The target was an acylphosphatase from Lactobacillales.

Target sequence: MRKKLVFHGKLSEGGVKYVAQRYAMQFHLTGVSSRGPEGTVVAEVQGNEDAIDQFKKKMAAGNQFFSVDKIDEETIPEIDEKMFRIG

Starting nanobody, numbered sequentially along the chain: QVQLVESGGGSVQAGGSLRLSCAASGSIFRIDQMGWYRQAPGKQRELVAAINDNGGTNYADFVKGRFTISRDNAKNTVYLQMNSLKPEDTAVYYCKAFVIESSSSYRLIAYWGQGTQVTVSS

This is the structural model for those sequences.
């Protein structure tokens, strides 16, 4: 399964894309994280559905450097890839 | 369309305990993650603890077993039991819930309570 997640909130501090990469690696997900429009962070995540849910919930909690106020999600076609990269 | 109401804050001496409660009401199909965040004067709001709809928990490092988050899904209520309180725990504590408002929605929207003051004196 592959999903596009758009995170909205206080995301301007550096490192949110790398936090997404770290969580994706923890849950064995492939994909990409990048800055989106209007201060969003966009993550495409691919792997097991339960692992994608765990990734989403970990991001939703935030940390001392960022917070998440809204998450949009969309199921998208899978691609052949082997890693989670920074876009 | 969703309200979160915190209660249970107040003043205690160091080493004391408080129990915070937060009830959600309104247009709710399902509540996903609920959590407690805090903001001390001059600091940014930070996660204290979060609890998922399946009961999984996530605690900030500074909690170190002193606080316990729990939820009662029948009452749409989240709790924070705070033990061994320290002066550095003094802050406004905010409840947060990610809500799905309709069975046809794939969007989670965060709602915040108004905050409850916790003051720990030495």
């Amino acid at each position: 399964m592959r999903k596009k997640l758009v995170f909205h909130g206080k995301l301007s501090e550096g490192g949110v894309k790398y936090v997404a990469q770290r969580y994706a690696m923890q849950f064995h997900l492939t994909g990409v994280s990048s800055r989106g429009p209007e201060g969003t962070v966009v993550a495409e995540v691919q792997g097991n559905e339960d692992a994608i849910d765990q990734f989403k919930k970990k991001m939703a909690a935030g940390n001392q450097f960022f917070s998440v106020d809204k998450i949009d999600e969309e199921t998208i076609p899978e691609i052949d890839e082997k890693m989670f990269r920074i876009g | 369309q969703v309200q979160l109401v915190e209660s249970g804050g107040g003043s205690v001496q160091a080493g004391g305990s408080l129990r915070l409660s937060c009830a959600a009401s309104g247009s709710i199909f399902r509540i996903d993650q609920m959590g407690w965040y805090r903001q001390a004067p001059g600091k940014q709001r930070e996660l204290v603890a979060a609890i998922n709809d399946n009961g999984g928990t996530n605690y900030a490092d500074f909690v170190k077993g002193r606080f316990t988050i729990s939820r009662d899904n029948a009452k749409n209520t989240v709790y924070l039991q705070m033990n061994s309180l320290k002066p550095e725990d003094t802050a406004v504590y905010y409840c947060k819930a990610f809500v799905i408002e309709s069975s046809s929605s794939y969007r989670l929207i965060a709602y915040w309570g108004q905050g409850t003051q916790v003051t720990v004196s030495s």

All structures and outcomes here were computed predictions, and none was tested experimentally.

## Trial 1: F98->L

The binder's F98, in CDR3, packed against target A60, V68 and I71. With F98->L, the design was expected to be a much weaker binder than the starting nanobody. No reliable pose emerged; leucine probably could not fill the ring's space between the target's helix and strand.

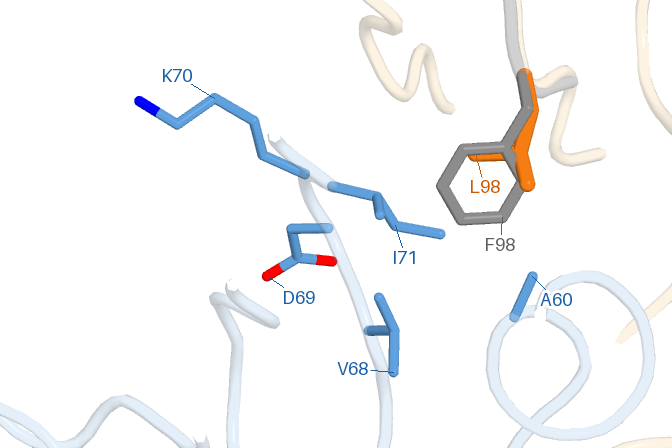
F98->L overlaid on the earlier pose near A60, V68 and I71, with the old side chain gray, the new one orange and target residues blue. Here and below, any dashes link polar atoms that lie close in one sampled model; only those that persist from model to model count as bonds in the text.

## Trial 2: F98->V and L108->D

F98->V was paired with L108->D, also in CDR3, where leucine lay against target K56 and shared a backbone hydrogen bond with I71. A far weaker binder was predicted, with no dependable pose. Both changes removed hydrophobic surface, so either could have been responsible.

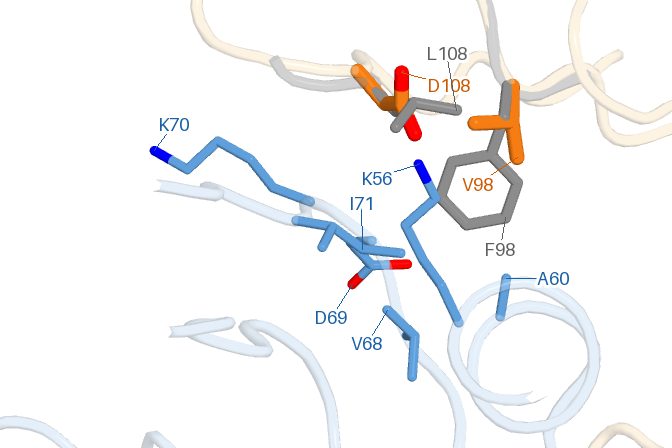
F98->V and L108->D overlaid on the earlier pose near target K56, A60, V68 and I71.

## Trial 3: K96->H

K96->H replaced a CDR3 lysine that hydrogen-bonded to the backbone of target V68. The variant was expected to be a much weaker binder and could not be placed with confidence. Histidine, shorter and mostly uncharged, likely could not stand in for lysine's amine.

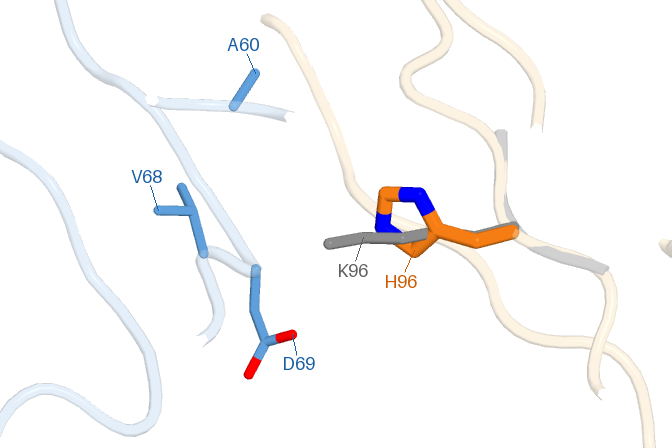
K96->H overlaid on the earlier pose near target V68.

## Trial 4: D53->E and N58->S

In CDR2, the binder's D53 formed a salt bridge with target K57, while N58 grazed K58 and A61. Combining D53->E with N58->S gave a much weaker predicted binder, whose position was uncertain. Glutamate kept the charge but may have been too long, although the changes were not separated.

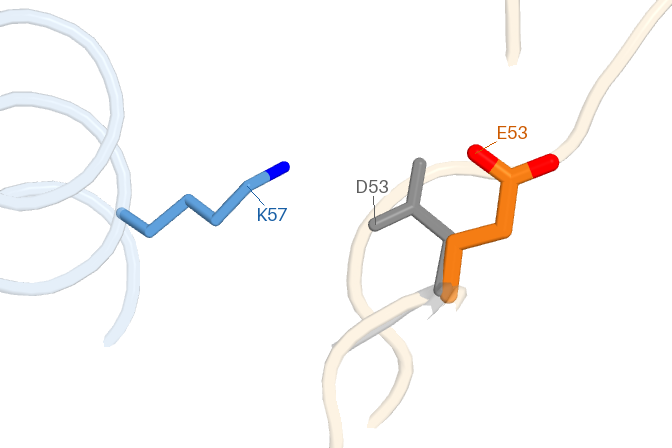
D53->E overlaid on the earlier pose near target K57.

## Trial 5: L108->W

L108->W enlarged the side chain that rested on target K56. This design was expected to be a much stronger binder and became the running best.

Tryptophan kept the backbone bond to target I71 and packed against K56, A60 and I71. The binder's F98 exchanged I71 for D69, while Q33 gained packing on A60 and Y106 on E73. The broad indole probably filled space between helix and strand that leucine had left open.

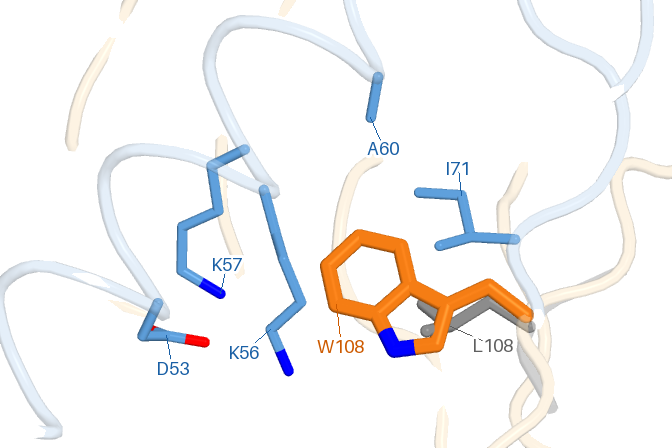
L108->W with target K56, A60 and I71.

## Trial 6: F98->L

F98->L was tried again alongside W108, with the phenylalanine now touching target A60, V68 and D69. Compared with the running best, a far weaker binder was expected. No trustworthy pose was found, suggesting that the tryptophan could not compensate for the missing ring.

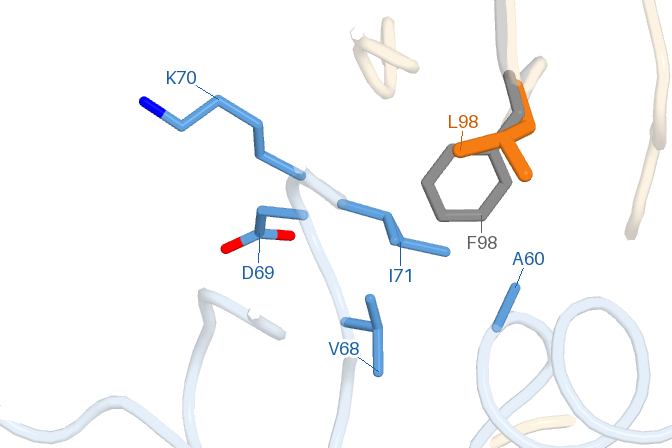
F98->L near target A60, V68 and D69.

## Trial 7: Y106->W and R107->I

In CDR3, Y106 packed on target E73 and shared a backbone hydrogen bond with it, while R107 lay against the like-charged K70 and formed a salt bridge with D72. Y106->W with R107->I was predicted to make a weaker binder.

The new residues still packed on E73 and K70, but both polar links disappeared. Leaving target D72 without its partner may have contributed.

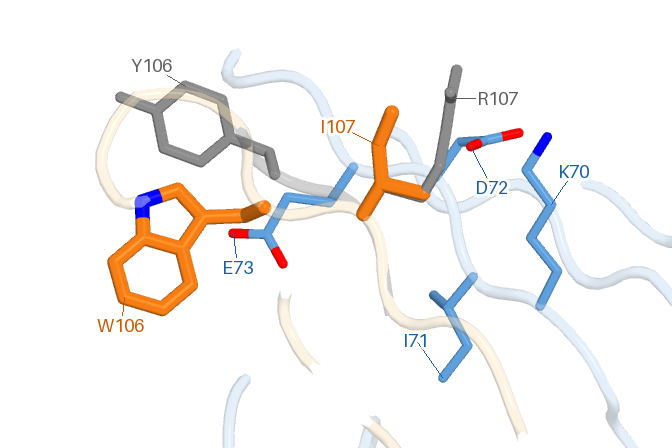
Y106->W and R107->I with target K70, D72 and E73.

## Trial 8: R107->P and A110->G

R107->P removed the partner of target D72, and A110->G altered a CDR3 residue that packed and paired backbones with target D69. The expected result was a much weaker binder, lacking a credible pose. Proline cannot donate a backbone hydrogen bond and glycine adds flexibility, so either might have unsettled CDR3's strand pairing.

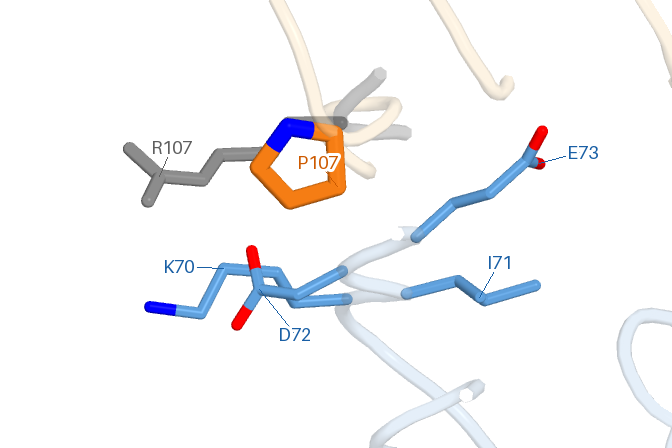
R107->P overlaid on the earlier pose near target K70 and D72.

## Trial 9: F98->Y and R107->Y

F98->Y added a hydroxyl to the ring touching target A60, V68 and D69, while R107->Y replaced the arginine beside K70 and D72. Together they were expected to produce a far weaker binder. No pose was reliable. The hydroxyl may have crowded a snug site, but losing the salt bridge could also have mattered.

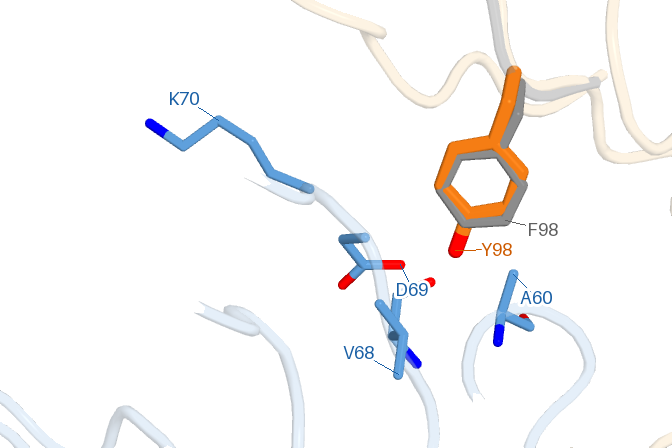
F98->Y overlaid on the earlier pose near target A60, V68 and D69.

## Trial 10: N52->T

The binder's N52, in CDR2, rested against target K57. N52->T yielded a much weaker predicted binder, with no well-defined placement. Threonine branches close to the backbone and perhaps suited this loop poorly.

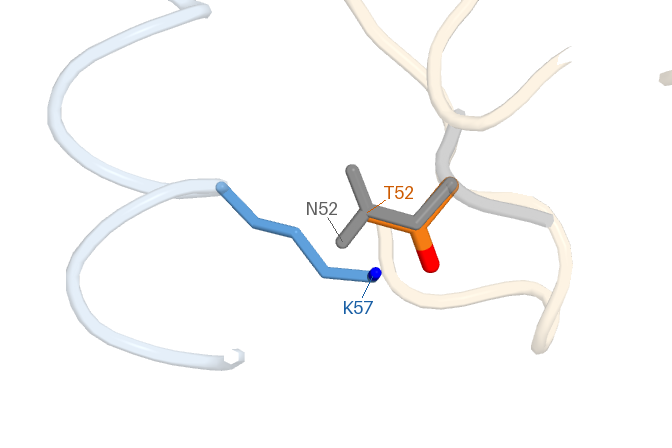
N52->T near target K57.

## Trial 11: D53->T

D53->T neutralized a binder aspartate that formed a salt bridge with target K57. The design was expected to be a far weaker binder.

Threonine only brushed K57, and the binder's W108 shifted its packing from A60 to K57. Losing the salt bridge apparently outweighed both a new bond from K96 to the target's A60 backbone and relief of the repulsion between the binder's D32 and D53.

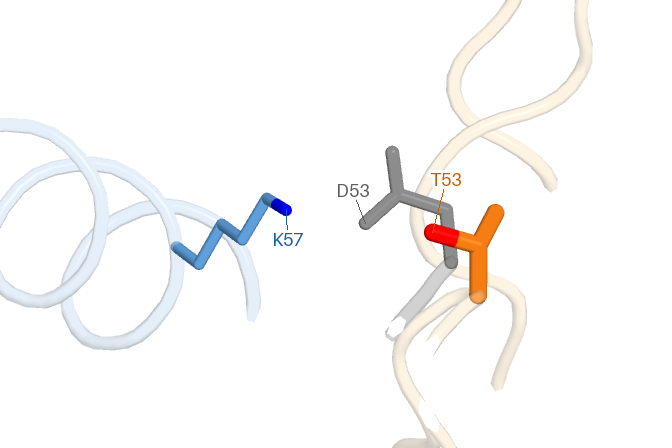
D53->T with target K57.

## Trial 12: D53->Y and Y106->S

D53->Y replaced the same partner of target K57, and Y106->S removed the ring lying on target E73. Again the prediction was for a much weaker binder.

Serine hydrogen-bonded to the E73 backbone, but the new tyrosine made no lasting target contact. Given trial 11, the missing salt bridge was the likelier cause.

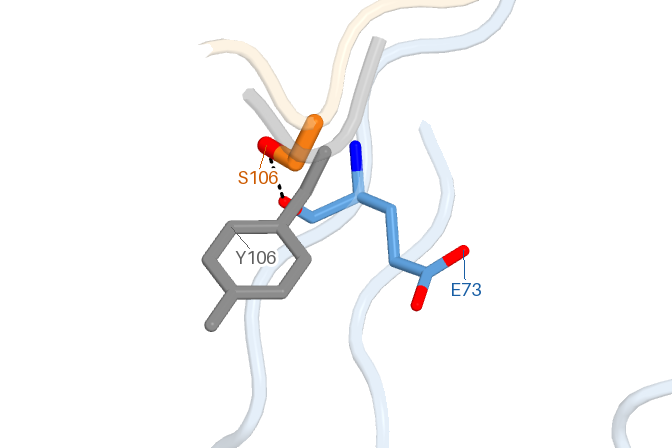
Y106->S with target E73.

## Trial 13: N54->D and Y106->S

N54->D altered a CDR2 residue that only skimmed target K57, and Y106->S again shortened the side chain on target E73. Expected to be a stronger binder, this variant became the running best with both changes.

The binder's D54 hydrogen-bonded to target Q54, and S106 packed on E73 without the backbone bond. The new hydrogen bond and added negative charge near K57 plausibly helped, though neither change was tried alone.

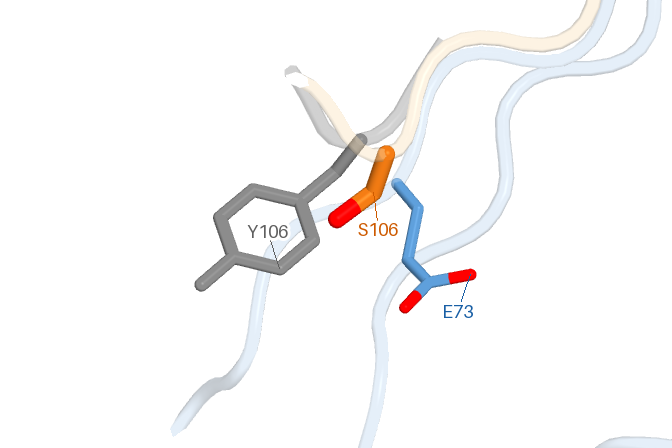
Y106->S with target E73.

## Trial 14: D54->Y

D54->Y replaced the aspartate just introduced, which bonded to target Q54. A much weaker binder was expected. Tyrosine lost that bond and only grazed the target's D53, suggesting that this position suited a small polar side chain.

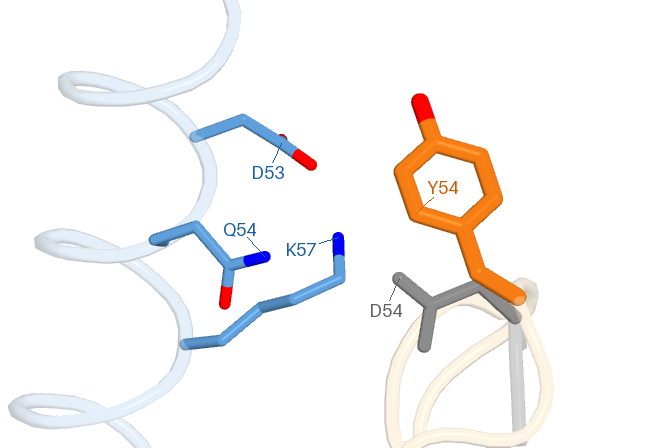
D54->Y with target D53, Q54 and K57.

## Trial 15: E101->L and R107->T

In CDR3, E101 had no persistent target contact, while R107 touched target K70 and D72. With E101->L and R107->T, the design was predicted to be a stronger binder, and it took over as the running best.

Threonine packed on K70 and hydrogen-bonded to D72, and the binder's W108 added contact with K57. L101 also made no steady contact. Unlike isoleucine earlier, threonine preserved a polar link to D72, and it put no positive charge beside K70. That may explain the gain, but E101->L could have contributed indirectly.

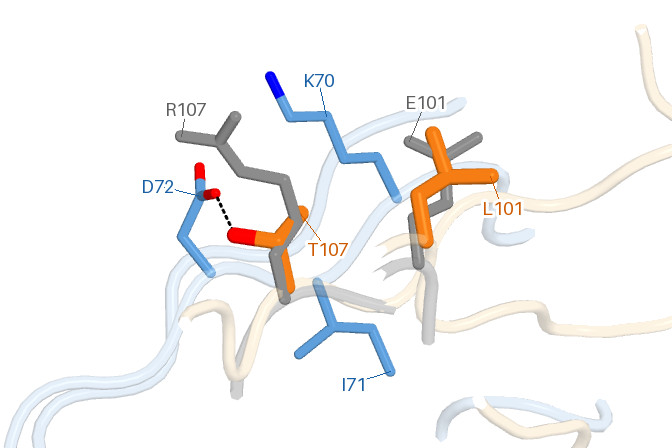
E101->L and R107->T with target K70 and D72.

## Trial 16: R30->S and N52->T

R30->S altered a CDR1 residue with no stable target contact, and N52->T revisited the asparagine against target K57. The pair was expected to give a far weaker binder. S30 made no steady contact either and T52 still packed on K57, so the contacts did not explain the drop.

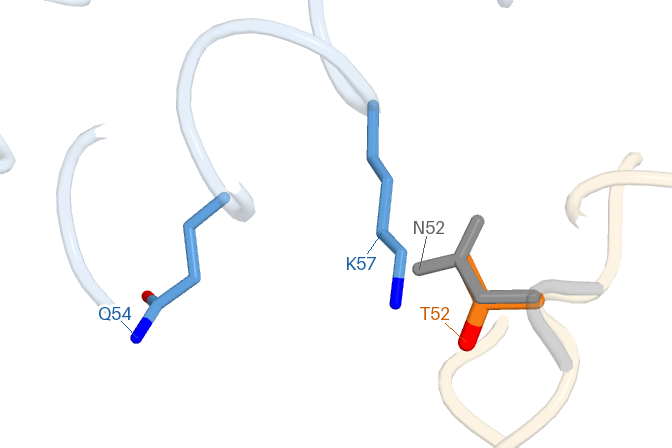
N52->T with target Q54 and K57.

## Trial 17: N52->T

N52->T was next made alone, at the same contact with target K57. It too gave a much weaker predicted binder, so R30->S was not needed for such a loss. Packing on K57 persisted; asparagine may instead have mattered for the shape of CDR2.

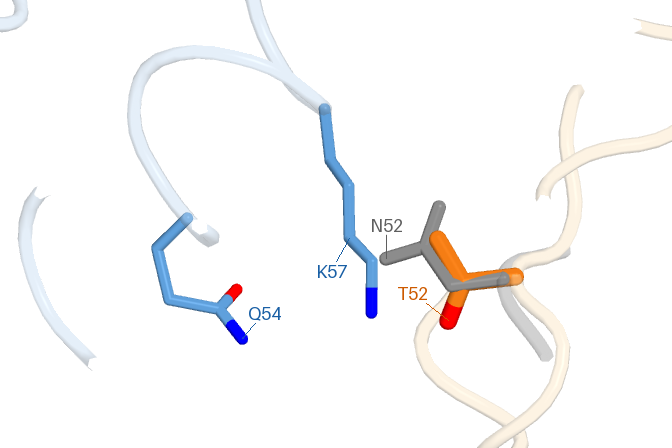
N52->T with target Q54 and K57.

## Trial 18: Q33->V and I109->T

Q33, in CDR1, hydrogen-bonded to the backbone of target K57 and A61 and packed on A60 and A61, while I109, in CDR3, brushed D69. After Q33->V and I109->T, a much weaker binder was expected.

Valine only packed on K57, and threonine grazed D69 and K70. The binder's D32 lost its salt bridge to K57, while S106 regained the backbone bond with E73. Losing glutamine's hydrogen bonds seemed the likeliest cause, though it was not isolated.

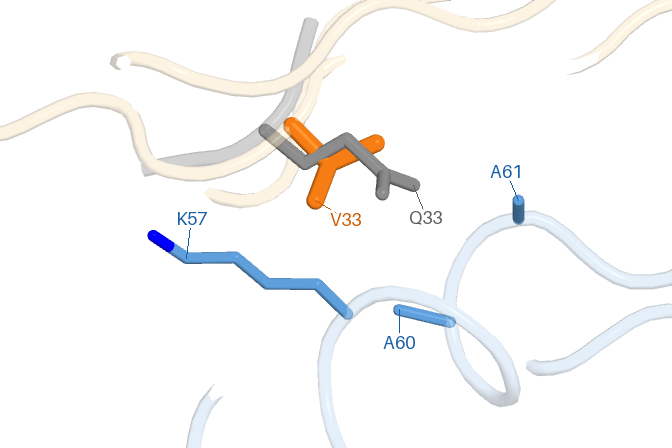
Q33->V with target K57, A60 and A61.

## Trial 19: D32->P

D32->P replaced the CDR1 aspartate that formed a salt bridge with target K57. The variant was expected to be a stronger binder and became the running best.

Proline made only glancing contact with K57, but the binder's D53 and D54 both formed salt bridges to that lysine in the resulting model. A third acid may have been redundant, and proline may have stiffened CDR1.

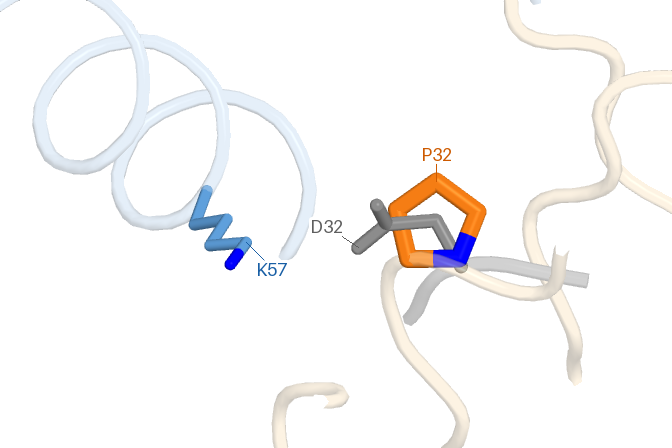
D32->P with target K57.

## What the predictions favored

The best design overall carried D32->P, N54->D, E101->L, Y106->S, R107->T and L108->W, and was expected to be a much stronger binder than the starting nanobody.

Final sequence: QVQLVESGGGSVQAGGSLRLSCAASGSIFRIPQMGWYRQAPGKQRELVAAINDDGGTNYADFVKGRFTISRDNAKNTVYLQMNSLKPEDTAVYYCKAFVILSSSSSTWIAYWGQGTQVTVSS

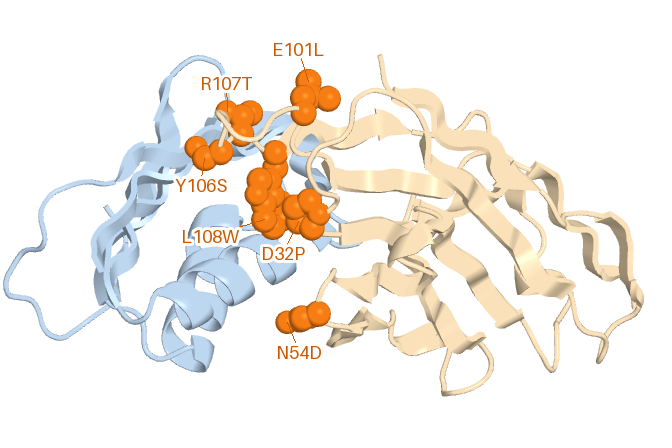
The final complex, with the target pale blue, the binder pale orange and side chains differing from the start as orange spheres.

The predictions favored aromatic packing between the target's helix and strand: binder W108 against K56, K57, A60 and I71, and F98 against A60, V68 and D69. Near target K57 and Q54, they favored aspartates at binder positions 53 and 54, with asparagine at 52.

The target's backbone was held by binder Q33, framework Y37 and K96, and by the main chain of W108 and A110. Near target K70, D72 and E73, the small polar T107 and S106 sufficed.

The predictions argued against shrinking F98, replacing K96 or the binder's D53, and putting threonine at 52 or tyrosine at 54. Designs that removed Q33 or put proline and glycine into the paired stretch of CDR3 also fared poorly, though those changes were never isolated.